# A helical minibinder on the surface of MocA

The binder covers a proline-rich surface of loops, a short helix and a strand on CTP:molybdopterin cytidylyltransferase MocA from Paracoccaceae. It has 63 residues and rests on the target through two helices. All binding outcomes here are inferred from predicted structures, with nothing measured.

Target: MHIAILILAAGASRRMRGMDKLLEPVKGRPLLAHVVQMALQSGLGVTVTLPPDRPARAAALVGLQAHLVTVPDAGTGMATSLRAGVATLPEGGAVMVLLADMPEVDGADLRAMIDAYRTTPGQIHRAVTPAGVPGHPVIFPPSARAALLALQGDTGARALLADADVVQVTLPHAHATTDLDTPEDWAAWRAGG

Starting binder: MKELKNKLKIAFSKAAAKQLVAIQNNVSNLSEEKYKEIFRKQTEFFEKEYKKFSKFLDEVEKQ

The predicted pose of the binder on its target:
């Protein structure tokens, strides 16, 4: 029973003061590097999808033991990046999907997701807040591979996640849903610690 | 042609990333301010050049 981590970092991102948001510092390193380093501490294999027009994202990950996948048509949608990443992974394993702009997901959260999956393997597992708001990470079982490879746009992934068989994994606070999209989000996050 | 276009886009992106890493590895002799300036300018240069290159490849593919 193998789980691989796939971090989606190929999406277009707003620049903040002329900088890519994924390169803004979090605890002394770019946000993207922070998320990848956290994921690597799980001991699982880590793959990161990257766009071709942001080479500084790849540069920020040098020295980390993650597999980098450049997605040449990443601008056509998140489904394109997800398909490209999944296609590089072994067929017999589960895939835990993380978003690169979510700084609150930590090693304990990944362990909770992994433990829940190993208790009920073969089902999709999705992180939720204590209030039940769905978010990330999401673990897809190996049986979902064909559906992931067939995705078009973002609505196909939502159909998979709307299935009544999805197991919800509660993460503390807003870990499952906190992302950093705007300068206001960053200011609020830094002020709150 | 689509496959070749995609390979060329990836190659350009990887080459740009290698240059940025070379800047990172050679910063021990630069002030933090000078390093950030050079890195930012080189990043912006490669992003602009990638857009031109990508547009050129798209035009060639349509022929």
């Amino acid at each position: 029973m193998h789980i691989a981590i796939l971090i989606l970092a190929a999406g277009a991102s707003r620049r903040m003061r002329g900088m890519d948001k994924l390169l803004e510092p979090v605890k002394g390193r770019p946000l993207l590097a922070h998320v990848v380093q956290m994921a690597l501490q799980s001991g699982l294999g880590v793959t990161v999808t990257l766009p071709p027009d942001r080479p500084a994202r790849a540069a920020a990950l040098v020295g980390l033991q993650a597999h980098l996948v450049t997605v040449p048509d990443a601008g056509t949608g998140m489904a394109t990046s997800l398909r490209a990443g999944v296609a590089t992974l072994p067929e017999g394993g589960a895939v835990m999907v993380l978003l690169a702009d979510m700084p609150e997901v930590d090693g304990a959260d990944l362990r909770a997701m992994i433990d829940a999956y190993r208790t009920t393997p073969g089902q999709i597992h999705r992180a939720v807040t204590p209030a039940g708001v769905p978010g990330h990470p999401v673990i897809f079982p190996p049986s979902a591979r064909a559906a992931l490879l067939a995705l078009q746009g973002d609505t196909g992934a939502r159909a998979l996640l709307a299935d009544a068989d999805v197991v919800q994994v509660t993460l503390p606070h807003a870990h499952a849903t906190t992302d950093l999209d705007t300068p206001e989000d960053w200011a609020a996050w830094r002020a709150g610690g | 042609m689509k496959e070749l276009k995609n390979k060329l886009k990836i190659a350009f992106s990887k080459a740009a990333a290698k240059q940025l890493v070379a800047i990172q590895n050679n910063v021990s002799n630069l002030s933090e301010e000078k390093y950030k300036e050079i890195f930012r300018k080189q990043t912006e240069f490669f992003e602009k050049e990638y857009k031109k290159f990508s547009k050129f490849l798209d035009e060639v593919e349509k022929q």

Each trial mutates the parent, meaning the best binder so far. Mutations always refer to the binder.

## Around the target's P52 and P72

What happens with I10M and E47Q?

Prediction: The computed effect is strongly negative. In the parent, I10 of helix 1 rests on target T70 and P72, and E47 of helix 2 forms a salt bridge with target R15. The variant cannot be placed reliably; the more flexible methionine or the lost charge could be responsible.

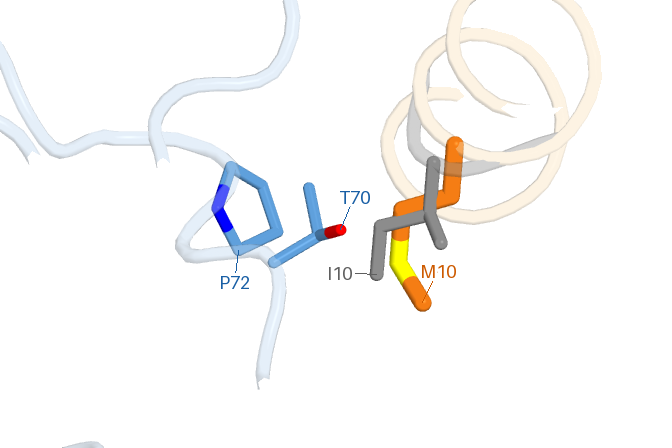
I10M beside target T70 and P72, with the old side chain gray, the new one orange and target residues blue. These views use one predicted model apiece and draw its polar contacts as dashes; the discussion ignores those that don't recur across predictions.

How do K9L and E47H fare?

Prediction: The pair is computed to be very unfavorable. Leucine replaces a helix 1 lysine lying against target P72, and histidine removes the acid paired with target R15. No dependable pose emerges to separate their effects.

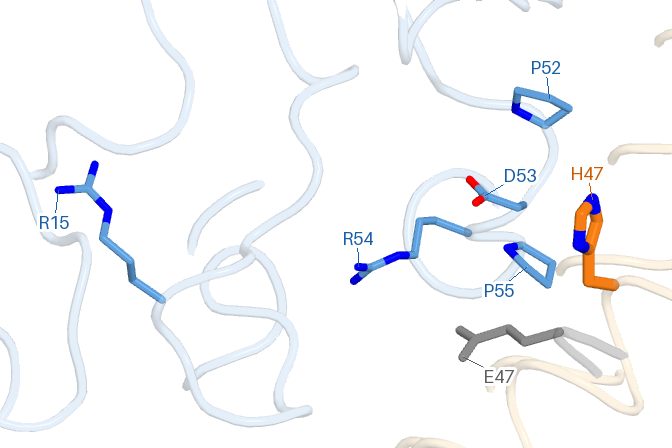
E47H with target R15 and P52 through P55.

What about S13E with T43I?

Prediction: The predicted effect is sharply negative, leaving the binder's position uncertain. In the parent, S13 of helix 1 sits against target P52 and hydrogen-bonds to its backbone, while T43 of helix 2 grazes target A56. Glutamate may be too long for the serine's niche, and it lacks the hydroxyl donor.

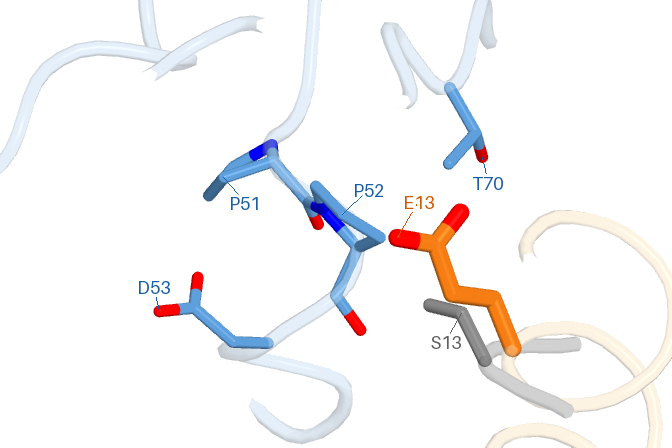
S13E overlaid on the parent's pose, near target P51, P52, D53 and T70.

What do I10V and N29G do?

Prediction: Their computed effect is positive. Valine, one carbon smaller, keeps isoleucine's contacts with target T70 and P72. Position 29, in the binder's loop, has no lasting target contact as either residue. The contacts do not explain the gain, but both mutations enter the parent.

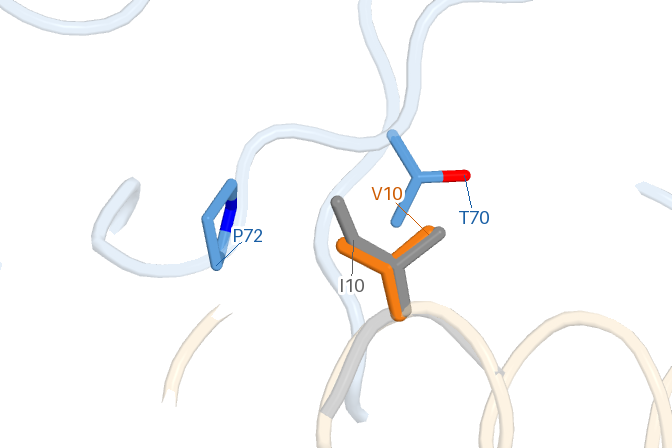
I10V beside target T70 and P72.

What follows from A17F and Y50V?

Prediction: This is computed to be highly unfavorable, with no reliable pose. The parent's A17, in helix 1, lies against target P55, where a phenyl ring may not fit. In helix 2, valine gives up the broad ring that Y50 lays on target P52 and D53.

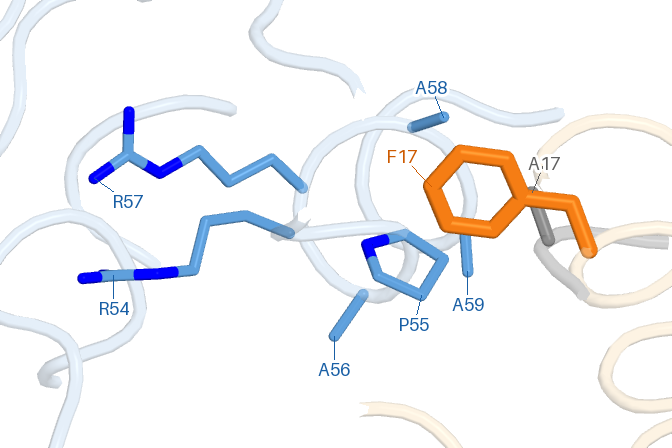
A17F overlaid on the parent's pose, near target R54 through A59.

How does the binder respond to N6Y and V21E?

Prediction: The modelled effect is strongly negative. In helix 1, Y6 keeps asparagine's contact with target P72, which binder K9 now also contacts. V21 meets target A59 and V62, whereas E21 retains only V62. A charge on this nonpolar patch is a plausible cost.

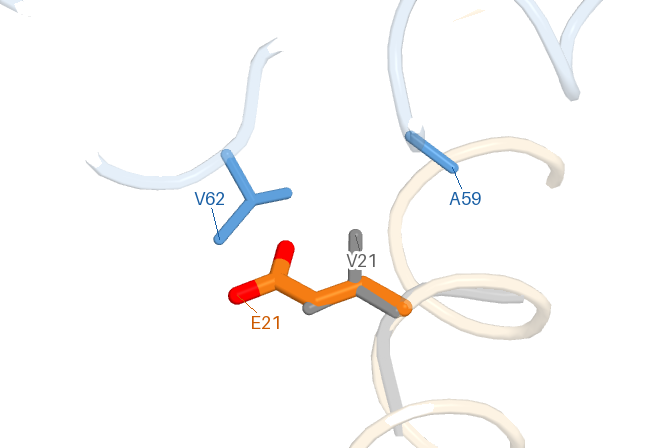
V21E beside target A59 and V62.

What comes of V10W and Y50N?

Prediction: The result is computed to be very unfavorable, and the pose is unresolved. Tryptophan may crowd target T70 and P72, where valine fits, while asparagine offers target P52 and D53 much less surface than tyrosine does.

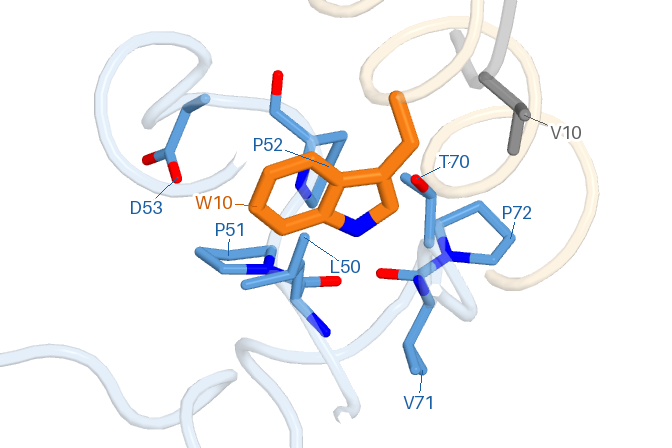
V10W overlaid on the parent's pose, near target L50 through D53 and T70 through P72.

## The target's P55 helix and nearby loops

What happens with L20I and K36F?

Prediction: The predicted effect is strongly positive. In helix 1, I20 keeps leucine's contacts with target P55 and A56 and adds A59. In helix 2, K36 has no stable target contact, but F36 settles against the target loop at P25, G28, R29 and P30. Binder A17 also gains target A58 and A59, and binder F39 gains target L23.

An aromatic ring suits proline rings and the exposed backbone of glycine, so the new patch plausibly helps, although the two mutations are not tested separately. Both are carried forward.

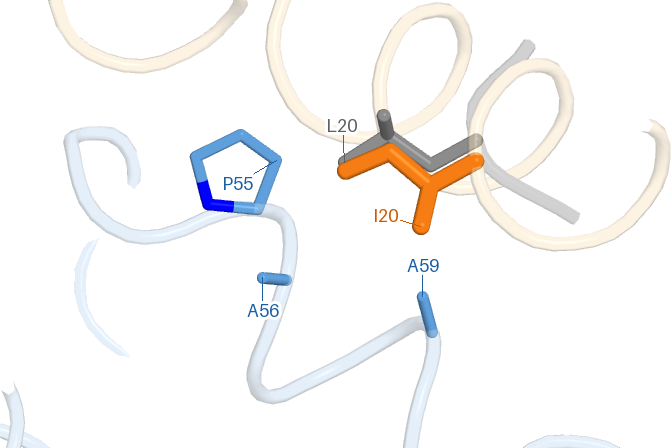
L20I beside target P55, A56 and A59.

How do E32D and Y50F compare with this parent?

Prediction: They are computed to be unfavorable. In helix 2, E32 brushes target P25 and G28, while the shorter D32 brushes only G28. F50 keeps tyrosine's contacts with target P52 and D53, but binder I20 loses target P55. The missing hydroxyl or the shorter acid may subtly shift the fit.

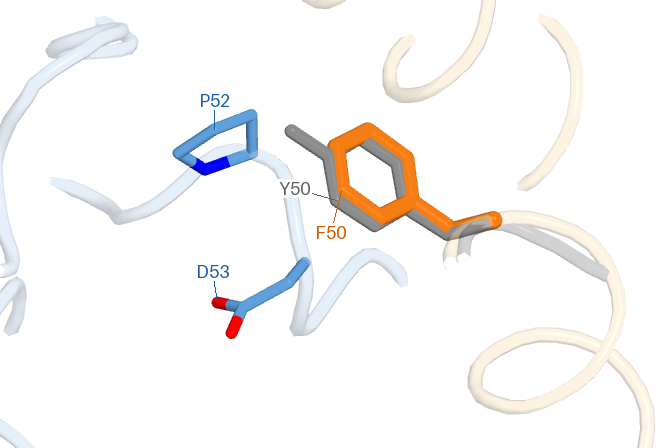
Y50F beside target P52 and D53.

What about K9F with S13Y?

Prediction: The computed effect is heavily negative, with no trustworthy placement. The parent's K9 only skims target P52, but S13 hydrogen-bonds to that residue's backbone. Tyrosine also has a hydroxyl, though probably too far out to make the same bond.

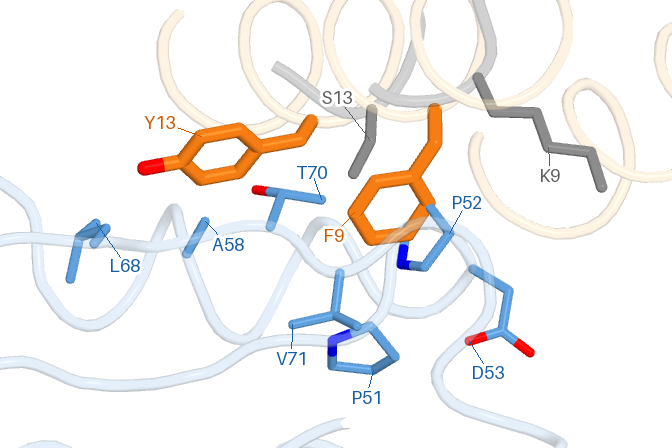
S13Y and K9F overlaid on the parent's pose, near target P51, P52, D53 and T70.

What do A17V and Y50K do?

Prediction: The pair is computed to be strongly unfavorable, and no pose is convincing. A17 nestles among target P55, A58 and A59, where even valine may be too bulky. Lysine could in principle pair with target D53, but it sacrifices the ring covering target P52.

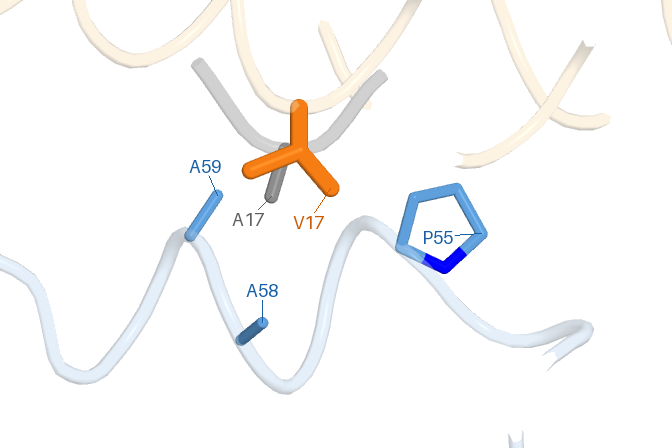
A17V beside target P55, A58 and A59.

What follows from S13K and E32K?

Prediction: The modelled effect is strongly negative, and the binder adopts a different pose. K13 loses serine's hydrogen bond to target P52 and lies against D53 and P55 instead. K32 moves from target P25 and G28 to G63. These new contacts appear to reflect a displaced binder.

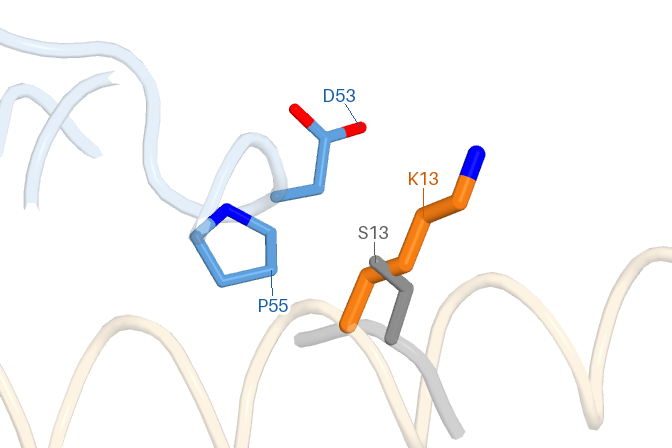
S13K near target D53 and P55, with the parent overlaid on the variant's pose.

## Along the binder's second helix

How do E32Y and E47T fare?

Prediction: They are computed to be very unfavorable. Y32 turns a light touch on target G28 into fuller contact. The parent's E47, although close to the like-charged target D20, now forms a salt bridge with target R54; T47 trades this for a hydrogen bond to the backbone of target D53. Binder F39 gains target A60, but binder A17 loses target A58 and A59. The new contacts seem a poor exchange for that packing and the salt bridge.

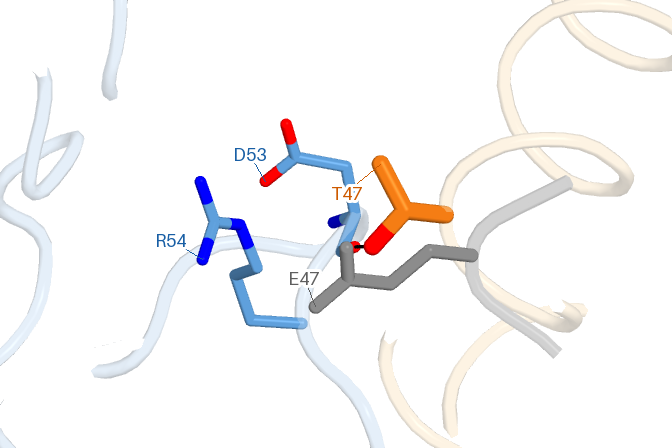
E47T beside target D53 and R54.

What happens with T43L and Y50R?

Prediction: The predicted effect is sharply negative, without a credible pose. T43 rests on target A56 in the parent, and leucine may need more room. Arginine, like lysine, could complement target D53 but may cover P52 less well than tyrosine.

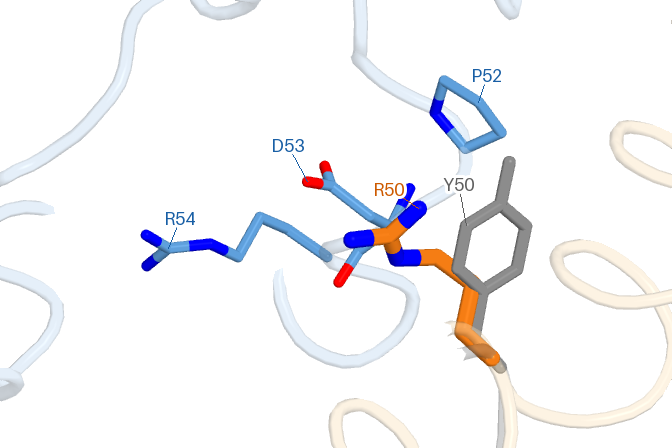
Y50R overlaid on the parent's pose, near target P52, D53 and R54.

What comes of I20K and F39N?

Prediction: This is computed to be highly unfavorable, and the binder cannot be located with confidence. The parent's I20 covers target P55, A56 and A59, and F39 covers target L23 and A56. Charged and polar replacements probably suit this nonpolar surface poorly.

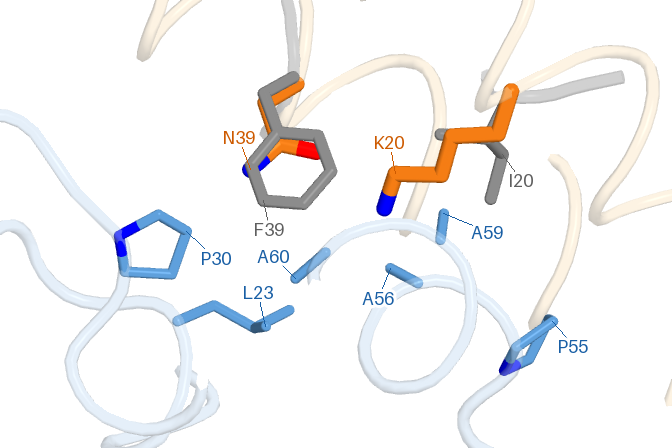
I20K and F39N overlaid on the parent's pose, near target L23, P55, A56 and A59.

What about E32K with F36E?

Prediction: The computed effect is negative. K32 still grazes target G28, though no longer P25. E36 loses all of phenylalanine's contacts with the target loop and forms no lasting link to target R29, despite the opposite charge. Losing the ring is the likelier cause.

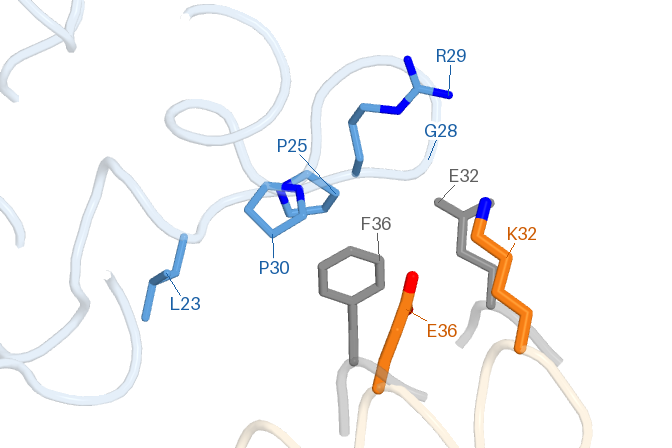
F36E and E32K beside target L23, P25, G28, R29 and P30.

How does the binder respond to F36K and F39L?

Prediction: The combination is computed to be strongly unfavorable. K36 leaves the target loop uncovered, and L39 slips from target L23 and A56 to a faint contact with M19. Binder A17 loses target A58 and A59, while binder E47 moves away from target D20. Removing both rings may loosen packing across both helices.

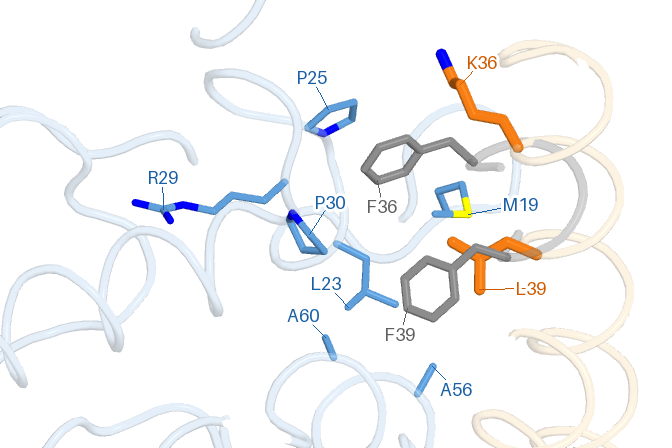
F36K and F39L near target M19, L23, P25, R29, P30 and A56.

What do N6M and F39L do?

Prediction: The predicted effect is about neutral, so the parent stays. M6 keeps target P72 and adds D73, while L39 only brushes target L23, P30 and A56. Binder E32 settles against target G28 and binder Y35 against target P30, while binder A17 loses target A58. Leucine thus seems tolerable at 39 with F36 present, which points to F36K in the preceding trial, although M6 could be compensating here.

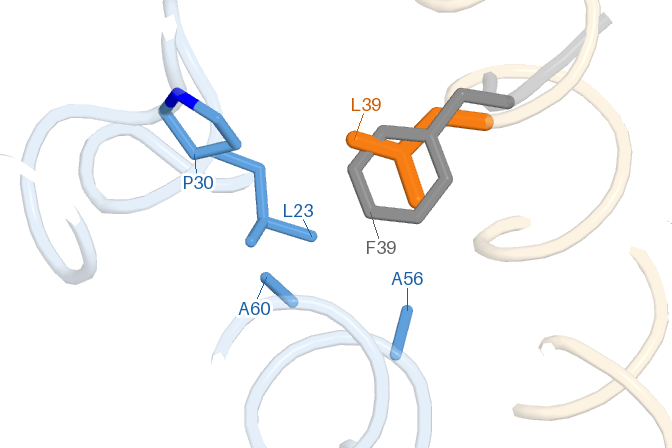
F39L near target L23, P30, A56 and A60.

## The whole interface

The best design carries I10V, L20I, N29G and K36F, and is computed to be far more favorable than the start, with a confidently predicted interface.

Final binder: MKELKNKLKVAFSKAAAKQIVAIQNNVSGLSEEKYFEIFRKQTEFFEKEYKKFSKFLDEVEKQ

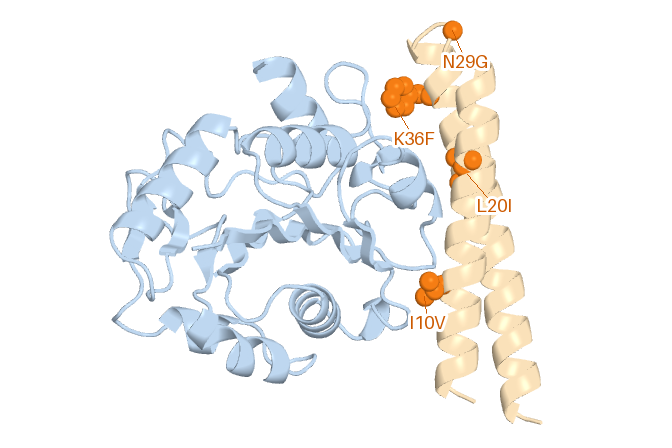
The final complex, with the target pale blue, the binder pale orange and side chains that differ from the start as orange spheres.

On helix 1, the predictions favor compact side chains: valine at 10 against target T70 and P72, serine at 13 for the backbone of target P52, and alanines at 16 and 17 against target P55. Nonpolar I20 and V21 cover the target helix and V62, while binder N6 meets target P72.

On helix 2, they favor phenylalanine at 36 on the target's P25–P30 loop, a hydrophobic residue at 39 by target L23 and A56, and threonine at 43. Glutamate at 47 pairs with target R54, and tyrosine at 50 covers target P52 and D53.

They argue against bulk at 10, 13 and 17, charge at 20, 21 and 36, and giving up E47 or Y50. Because the mutations come in pairs, each of these preferences remains an inference.